# Minibinder designs against Alloprevotella GldH

The target is the gliding motility-associated lipoprotein GldH from Alloprevotella.

Target sequence: MRPFAFALLLSLLLVACNRHHVAKFSYRSTPVDGWESADTLIFPIDSLPADGRYALTIGVRTSSAYPYPFRTLALSIEARFLSQARYADTIYCSLTDHEGDVSGKGVSVYQYSFPVDTFQLHRGARGTITIHHIMRRNLLPGVSDVGIRLERL

Starting binder sequence: NEEEEEKEFIEILKELGKYVLEFFKLLQNNEDLSEEELEKKVDKYFFIIYYYLDRVQEKNLDNPKLQKMYAKFVVEIAMEMLEIMEEQ

Backbone model:
């Protein structure tokens, strides 16, 4: 039992060393007092390392220090990979129900992941992924970071 | 700058280490908890540890210096877990 827990936690820590499938993983800070709908987040993709199928996941971070006041976050996402793929759509991110106090200090940080789509792309592909919010409120409080993860399957 | 990025990464590692060791201690000694209470705590620790591992991977993805710092950190945590096992 005790050796199992040791092996489990050690294995979990080593997962963070395994990055050969990750082509892009980046977060951009958003003003917690007001992220403007016209403030588009831009994530450049310089050059993909291999041919393959790539999965795009959107990350969102909030905290109890400046709470997000709504149940959902509506995002417009555009992914453009020169002559290879183009994606544009709206996603509705459920930001309700979180696992409580993540930080353990009375200020919780919440992180959410939303799979979006996959793309067949070639080695050396370049492009951009852009994100802006499309909430009815122009000045959107309570979002601390928005990011992407682009990973080869 | 590079110095500020390293300080932030060290703080992430401190938090990750704290929660990993707390979770390890919970897994070693939980006879006072009902099955339901244990399940709730386990779920909470997995979520917290996952969050910090995600931050580690984001920060060190393209940074060999931070990758080396993380490798050292993993060894340190493994040694501390072994010490906890010896103490019971």
């Amino acid at each position: 039992m005790r050796p199992f827990a040791f092996a489990l936690l050690l294995s979990l820590l080593l997962v963070a060393c395994n990055r050969h499938h990750v082509a892009k993983f980046s977060y951009r800070s958003t003003p917690v007092d007001g992220w403007e709908s016209a403030d588009t987040l831009i994530f450049p993709i310089d050059s993909l390392p291999a041919d393959g199928r790539y999965a795009l996941t959107i990350g969102v971070r909030t905290s109890s220090a400046y709470p997000y006041p709504f149940r959902t976050l509506a995002l417009s996402i555009e992914a453009r990979f020169l002559s290879q793929a183009r994606y544009a759509d709206t996603i509705y991110c459920s930001l309700t129900d979180h696992e409580g106090d993540v930080s353990g200090k009375g200020v919780s940080v919440y992180q959410y992941s939303f799979p979006v789509d996959t793309f067949q792309l070639h080695r050396g592909a370049r492009g951009t992924i852009t994100i802006h919010h499309i909430m009815r409120r122009n000045l959107l409080p309570g979002v601390s970071d928005v990011g992407i993860r682009l990973e080869r399957l | 700058n590079e110095e500020e990025e390293e300080k932030e990464f060290i703080e992430i590692l401190k938090e990750l280490g704290k929660y990993v060791l707390e979770f390890f201690k919970l897994l070693q000694n939980n006879e006072d908890l009902s099955e339901e209470e244990l399940e709730k705590k386990v779920d909470k620790y997995f979520f917290i540890i996952y969050y910090y591992l995600d931050r580690v991977q984001e920060k060190n993805l393209d940074n060999p210096k931070l990758q080396k710092m993380y490798a050292k950190f993993v060894v340190e945590i493994a040694m501390e877990m072994l010490e906890i096992m010896e103490e019971q």

All structures and changes in binding described here were predicted by computation, and none was measured.

## Design 1: Tyr70→Asn

Tyr70, in the binder's third helix, lay against target Leu13, Ala16 and Cys17 and hydrogen-bonded to the Leu13 backbone. The predicted call on Tyr70→Asn was no real difference, so the starting design remained the current lead. The shorter Asn only grazed Ala16 and Cys17, but binder Val56 gained contact with Ala16, perhaps offsetting the loss.

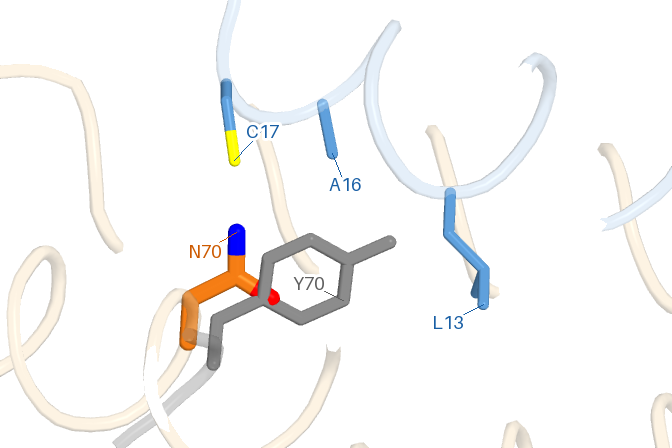
Tyr70→Asn beside target Leu13, Ala16 and Cys17, with the old side chain gray, the new one orange and target residues blue. In every panel, a dashed line is a polar contact in that particular model; a bond that most other predictions lack is treated as absent in the text.

## Design 2: Gln28→Met

Gln28, in the binder's first helix, rested against target Arg2. In terms of predicted binding, Gln28→Met was an improvement, and it became the current lead. Met kept that contact, while binder Tyr19 lost a hydrogen bond to the backbone of target Ser103. Met may suit the hydrocarbon stem of arginine, but the contacts alone did not explain the gain.

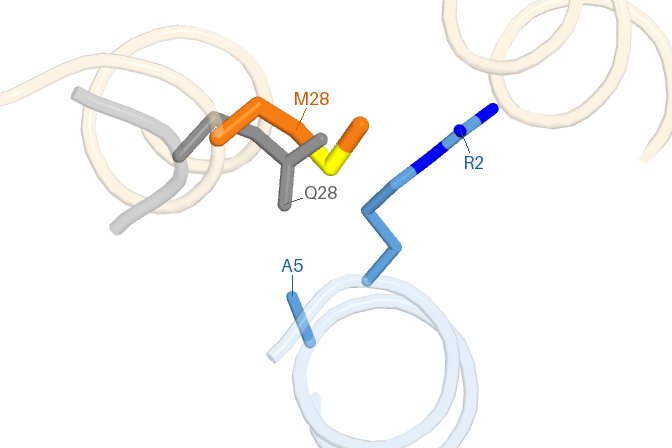
Gln28→Met with target Arg2 and Ala5.

## Design 3: Gln57→His

Gln57, in the binder's second helix, touched target Phe25 and hydrogen-bonded to Arg149 and the Asn18 backbone. With Gln57→His, the modelled complex was less stable, and the swap was dropped. His retained Phe25 but neither hydrogen bond, possibly because a rigid ring adapts to this site less readily than a flexible chain.

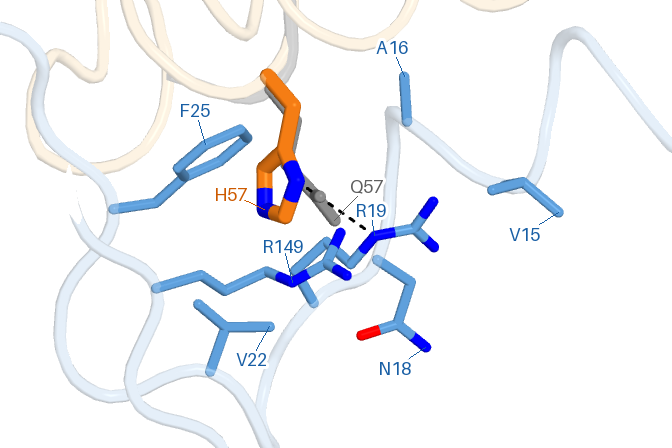
Gln57→His with target Asn18, Phe25 and Arg149.

## Design 4: Phe9→Leu/Leu61→Tyr

Binder Phe9, in the first helix, had no lasting contact with the target, while Leu61, in the loop after the second helix, met target Arg19, Val22, Lys24 and Phe25. Phe9→Leu/Leu61→Tyr strengthened predicted binding, and both swaps entered the current lead.

Binder Leu9 also stayed off the interface, and Tyr61 covered target Val22, Lys24 and Phe25 without Arg19. A broad ring may fit that surface well, but neither swap was tested alone, so the credit could not be divided.

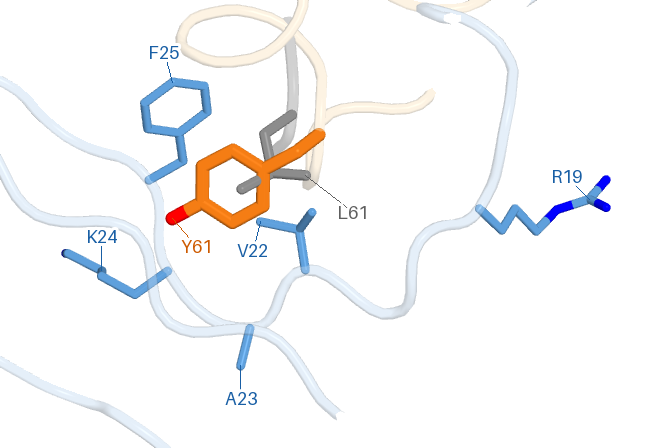
Leu61→Tyr with target Arg19, Val22, Lys24 and Phe25.

## Design 5: Phe23→His/Arg55→Gln

Binder Phe23, in the first helix, leaned on target Leu9, and Arg55, in the second, sat near the like charge of target Arg61. Given Phe23→His/Arg55→Gln, the variant was expected to fall far short of the current lead and was set aside. It could not be placed reliably on the target. Putting polar His against leucine may have cost more than easing the repulsion saved, though either swap could have been responsible.

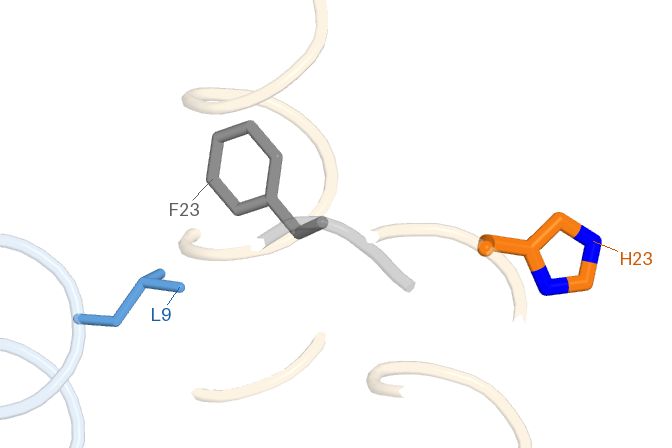
Phe23→His near target Leu9, with the variant overlaid on the earlier design's pose.

## Design 6: Glu58→Pro

Binder Glu58, late in the second helix, lay along target Phe25, Ser26 and Tyr27 and hydrogen-bonded to the Tyr27 backbone. The Glu58→Pro variant, built from the current lead, was predicted to be much the weaker binder and was discarded. No trustworthy binding arrangement emerged. Proline lacks glutamate's reach and hydrogen-bonding group, and it may also have distorted the helix.

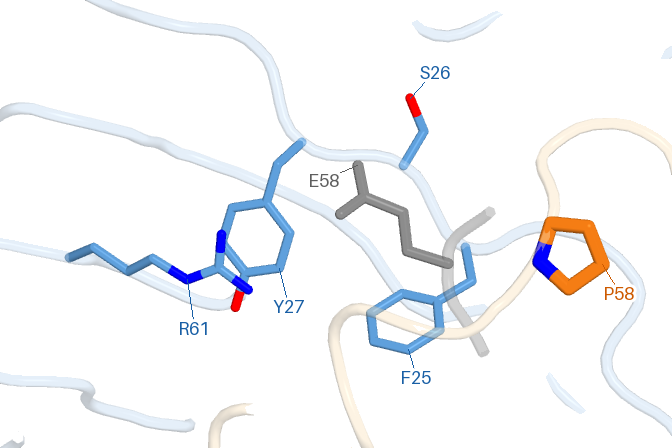
Glu58→Pro near target Phe25, Ser26 and Tyr27, overlaid on the earlier design's pose.

## Design 7: Gln57→Glu

In the current lead, binder Gln57 touched target Phe25 and hydrogen-bonded to Arg149. For Gln57→Glu, the computed call was about even, and Gln stayed. Glu kept Phe25 and formed a salt bridge with Arg149. Binder Asn60 gained a hydrogen bond to target Arg19, while binder Leu53 lost target Leu13. Glutamate's similar shape probably preserved the fit, with its charge adding no net benefit.

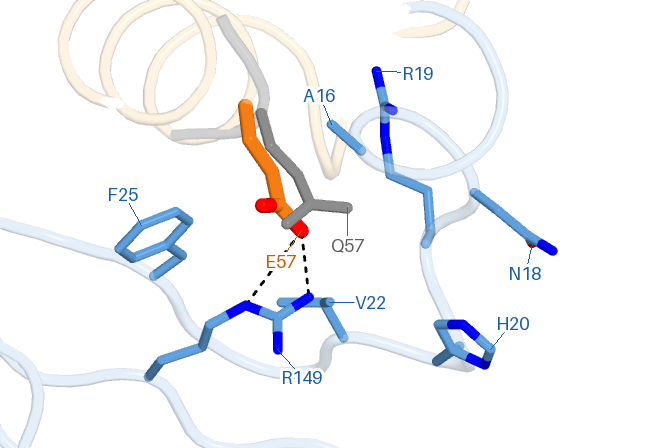
Gln57→Glu with target Arg19, Phe25 and Arg149.

## Design 8: Glu58→Asn

Binder Glu58 spanned the target strand from Phe25 to Tyr27, bonding to the latter's backbone. For predicted binding, Glu58→Asn was a large step backward and was not kept. Asn reached only Phe25, and binder Tyr51 lost contact with target Arg61. Since Asn is polar but shorter and neutral, the site probably needed glutamate's length, its charge or both.

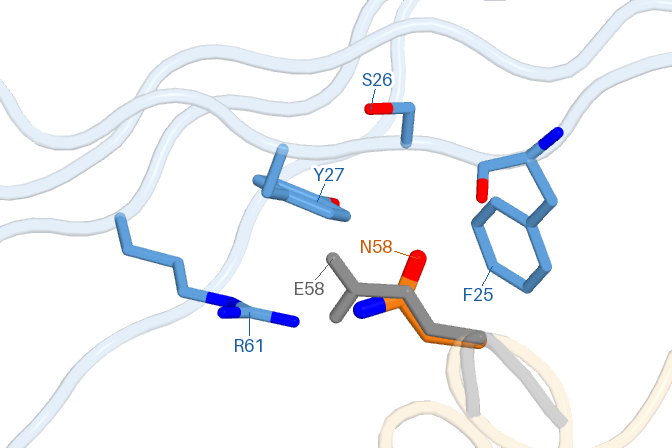
Glu58→Asn with target Phe25, Ser26, Tyr27 and Arg61.

## Design 9: Glu58→Lys/Tyr61→Trp

Binder Glu58 contacted target Phe25 through Tyr27, and nearby Tyr61 covered target Val22, Lys24 and Phe25. Once the binder acquired Glu58→Lys/Tyr61→Trp, the complex was predicted to be far less stable, and neither swap was retained. Its geometry was too uncertain to assign contacts. Charge reversal near target Arg61 was a plausible cause, but this design could not separate it from tryptophan's added bulk.

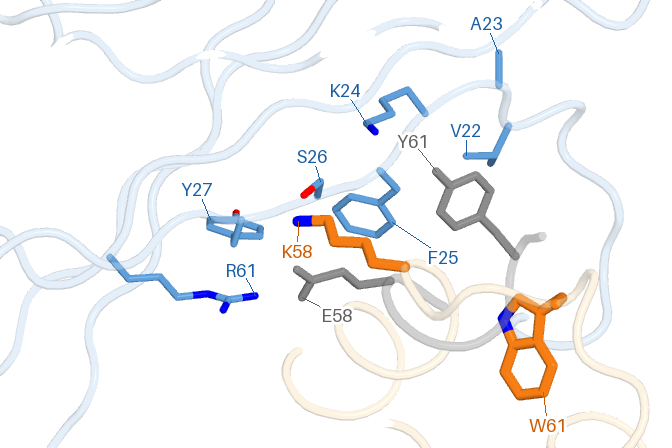
Glu58→Lys/Tyr61→Trp near target Val22, Lys24, Phe25 and Tyr27, overlaid on the earlier design's pose.

## Design 10: Met81→Tyr

Met81, in the binder's third helix, nestled against target Phe6 and Leu9. Met81→Tyr greatly weakened modelled binding and was rejected. Tyr held only Phe6. Binder Phe24 and Met85 both lost target Phe6, and binder Val20 lost target Leu13. These wider losses suggested that the stiff, polar-tipped ring disturbed a close-fitting hydrophobic cluster.

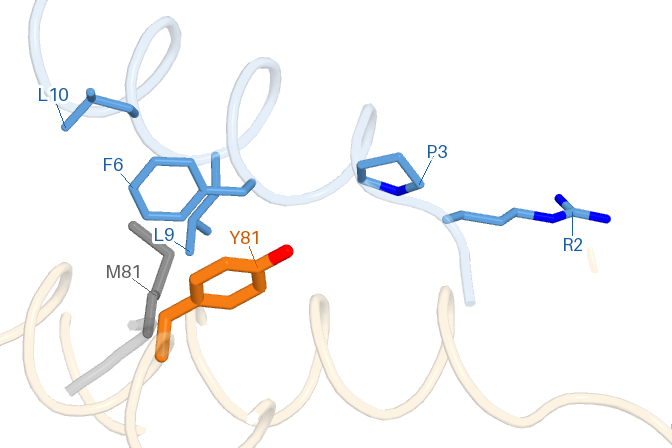
Met81→Tyr with target Phe6, Leu9 and Leu10.

## Design 11: Phe24→Ile

Phe24, in the binder's first helix, covered target Ala5, Phe6 and Leu9. With Phe24→Ile, the variant was expected to fall short of the current lead, so Phe stayed. Ile kept Ala5 and Leu9 but missed Phe6. Binder Val20, Ile48 and Ile77 also lost target Leu9, Val102 and Leu13, respectively. Hydrophobicity alone was apparently insufficient without the ring's reach.

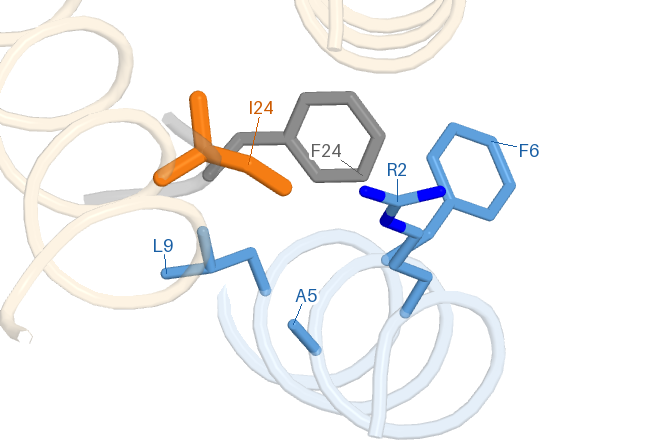
Phe24→Ile with target Ala5, Phe6 and Leu9.

## Design 12: Phe46→Leu

Phe46, in the binder's second helix, touched target Leu8 and Leu12. The Phe46→Leu variant was computed to be neither clearly stronger nor weaker, leaving the current lead in place. Leu merely brushed Leu12, and binder Val20 lost target Leu9. However, binder Ile48 met target Asp101, and binder Gln67 hydrogen-bonded to target Arg19. Either these gains compensated or the ring had contributed little.

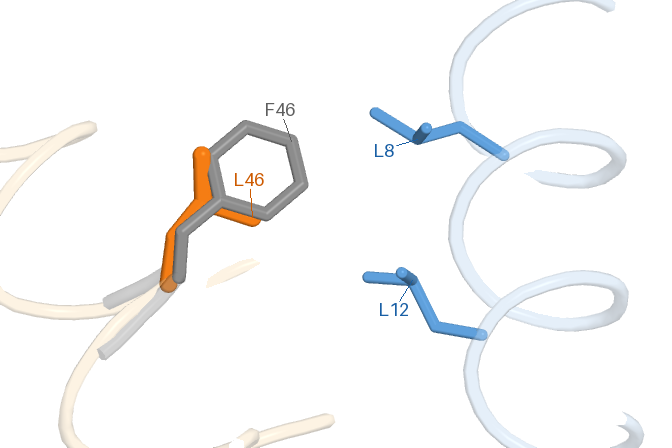
Phe46→Leu with target Leu8 and Leu12.

## Design 13: Phe47→Arg

Binder Phe47, also in the second helix, rested on target Gln111. The predicted call on Phe47→Arg was better, and it became the current lead. Arg formed a salt bridge with target Asp101, hydrogen-bonded to Ser108 and lay against Tyr110. A positive charge probably suited the nearby acidic loop.

Elsewhere, binder Leu53 traded target Leu13 for Ala16, and binder Arg55 touched target Arg61. Binder Ile48 lost target Val102, and binder Asp54 lost its hydrogen bond to target Gln111.

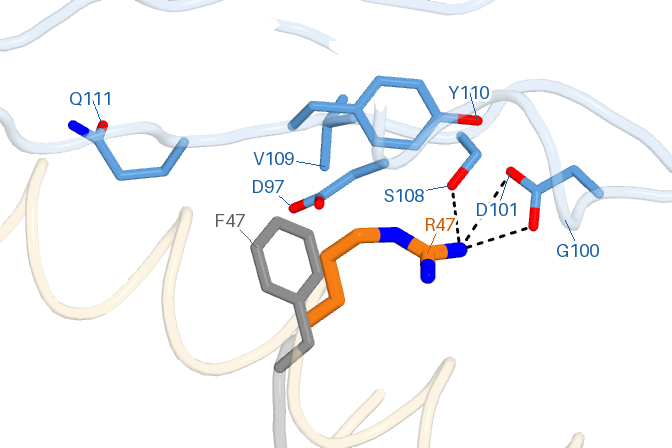
Phe47→Arg with target Asp101, Ser108, Tyr110 and Gln111.

## Design 14: Arg47→Pro

Binder Arg47 engaged target Asp101, Ser108 and Tyr110. In modelled binding, Arg47→Pro was a step backward, so Arg was kept. Pro touched only target Glu99. Binder Ile48 shifted from target Val109 to Val102, Tyr50 shifted from target Gln111 to Leu12, and Asp54 lost target Gln111. Removing the charge and straining the helix could both have contributed.

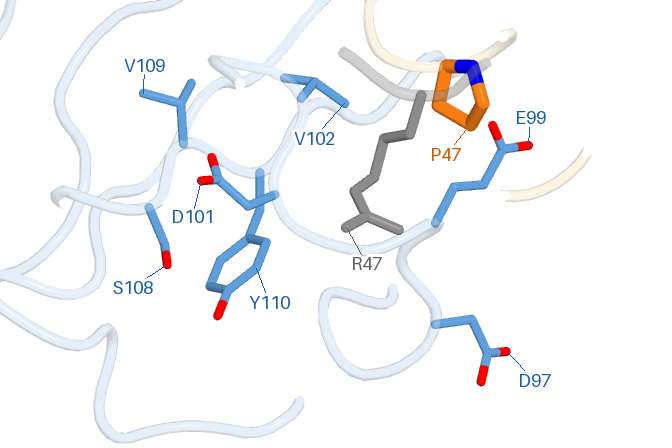
Arg47→Pro with target Glu99, Asp101, Ser108 and Tyr110.

## Design 15: Met81→Arg

Binder Met81 still sat against target Phe6 and Leu9. With Met81→Arg, the computed complex was much less stable, and the swap was abandoned. As with Tyr, contact with Leu9 disappeared, binder Val20 lost target Leu13, and binder Met85 lost target Phe6. The Arg47 salt bridge to target Asp101 also went, although binder Gln57 regained its hydrogen bond to target Arg149. Both replacements suggested that this patch tolerates larger, more polar side chains poorly.

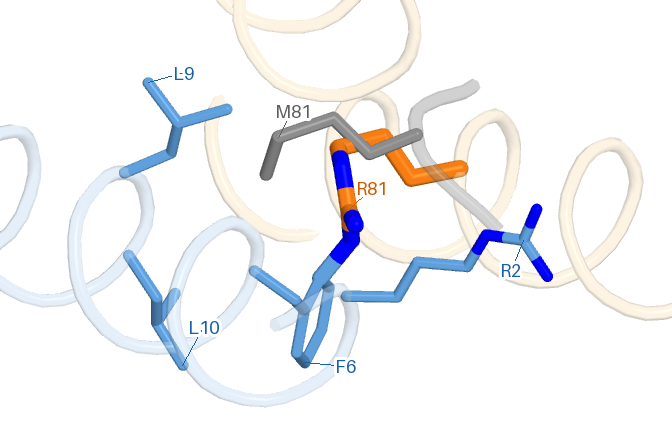
Met81→Arg with target Phe6, Leu9 and Leu10.

## Design 16: Glu58→Lys

Binder Glu58 still ran along target Phe25, Ser26 and Tyr27, with its hydrogen bond to the Tyr27 backbone. Glu58→Lys alone sharply weakened predicted binding and was not adopted. The variant found no dependable position on the target. Lysine has length but cannot accept a hydrogen bond, and its charge may have repelled target Arg61. This swap could therefore account for the result in design 9, leaving the effect of Trp61 unknown.

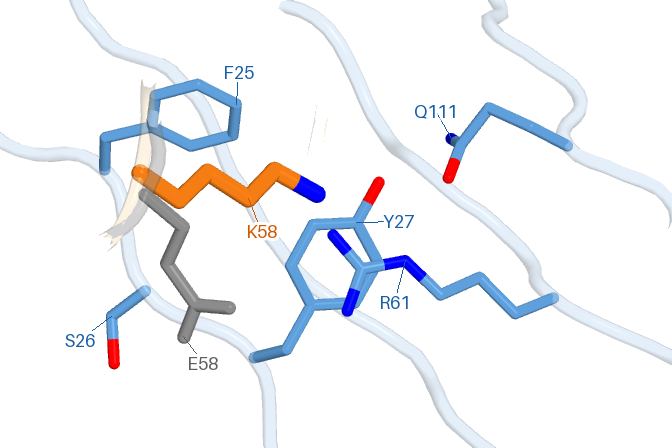
Glu58→Lys near target Phe25, Tyr27 and Arg61, overlaid on the earlier design's pose.

## Design 17: Gln57→Tyr

Binder Gln57 now lay against target Ala16 and Phe25. Given Gln57→Tyr, the variant was expected to trail the current lead, and Gln was retained. Tyr touched target Arg19, Val22 and Phe25 but left Ala16. Binder Asn60 gained a hydrogen bond to target Arg19, while binder Tyr50 lost target Gln111. Together with His, this suggested that rings fit here less well than slender Gln or Glu, even when they find new partners.

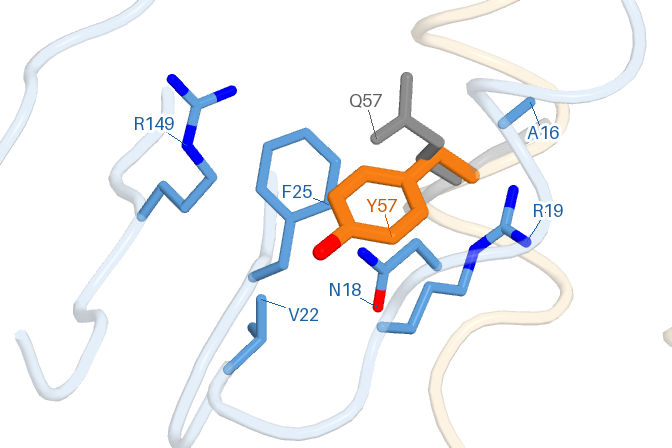
Gln57→Tyr with target Ala16, Arg19, Val22 and Phe25.

## Design 18: Arg47→Lys

Binder Arg47 paired with target Asp101, hydrogen-bonded to Ser108 and touched Tyr110. The Arg47→Lys variant was predicted to bind about as well as the current lead, which was left unchanged. Lys made no persistent target contact, and binder Ile48 lost target Val109, but binder Lys41, Lys44 and Tyr45 all gained contact with target Val102. Those gains may have compensated, or positive charge may have mattered more than arginine's particular bonds.

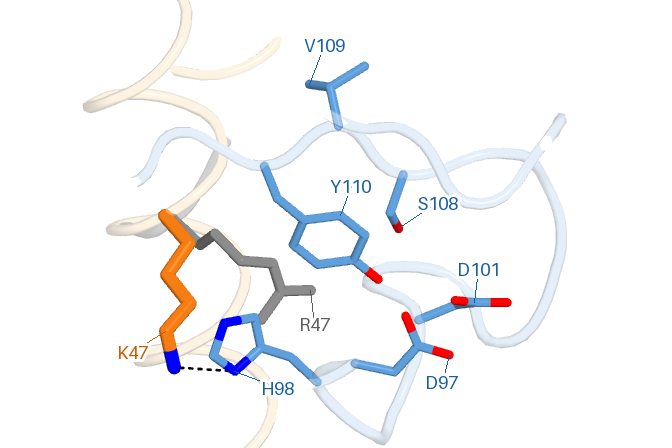
Arg47→Lys with target Asp101, Ser108 and Tyr110.

## The final design

Design 13 was the best overall, carrying Phe9→Leu/Gln28→Met/Phe47→Arg/Leu61→Tyr. It was predicted to bind far better than the starting design, and its interface was modelled with confidence.

Final binder sequence: NEEEEEKELIEILKELGKYVLEFFKLLMNNEDLSEEELEKKVDKYFRIIYYYLDRVQEKNYDNPKLQKMYAKFVVEIAMEMLEIMEEQ

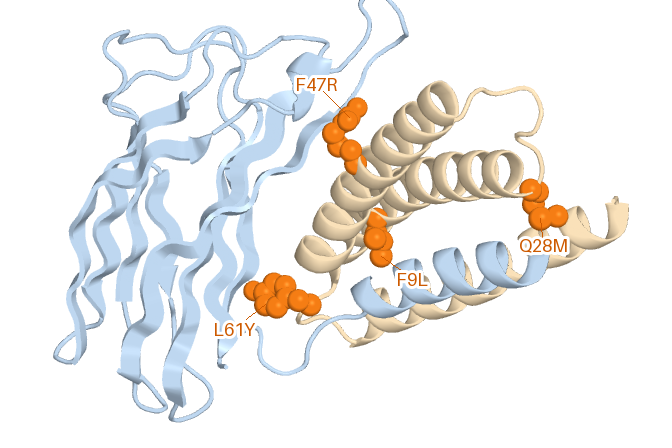
The whole final complex, with the target pale blue, the binder pale orange and side chains that differ from the start as orange spheres.

## What the predictions favored

Against the target's N-terminal helix, especially Phe6, Leu9 and Leu13, the predictions favored a close-fitting hydrophobic surface. That meant keeping the ring of binder Phe24 and the flexible, nonpolar Met81, with Met preferred to Gln at binder position 28 beside target Arg2. Binder Val20, Phe23, Val74, Ile77 and Met85 also lined this surface, though none was tested alone.

On the target strand from Phe25 to Tyr27, binder Glu58 appeared essential, since every replacement brought a large predicted loss. Binder position 57 favored Gln or Glu. Tyr61 lay against target Val22, Lys24 and Phe25, although its apparent benefit was never separated from Phe9→Leu. Near target Asp101, binder position 47 favored a long, positively charged side chain, with Arg and Lys about equal. Binder positions 46 and 70 accepted the smaller Leu and Asn, respectively, without gain.

The predictions argued against Tyr or Arg at binder position 81, Ile at 24, rings at 57, proline at 47 or 58, and a shorter or positively charged side chain at 58. They also disfavored the combination Phe23→His/Arg55→Gln.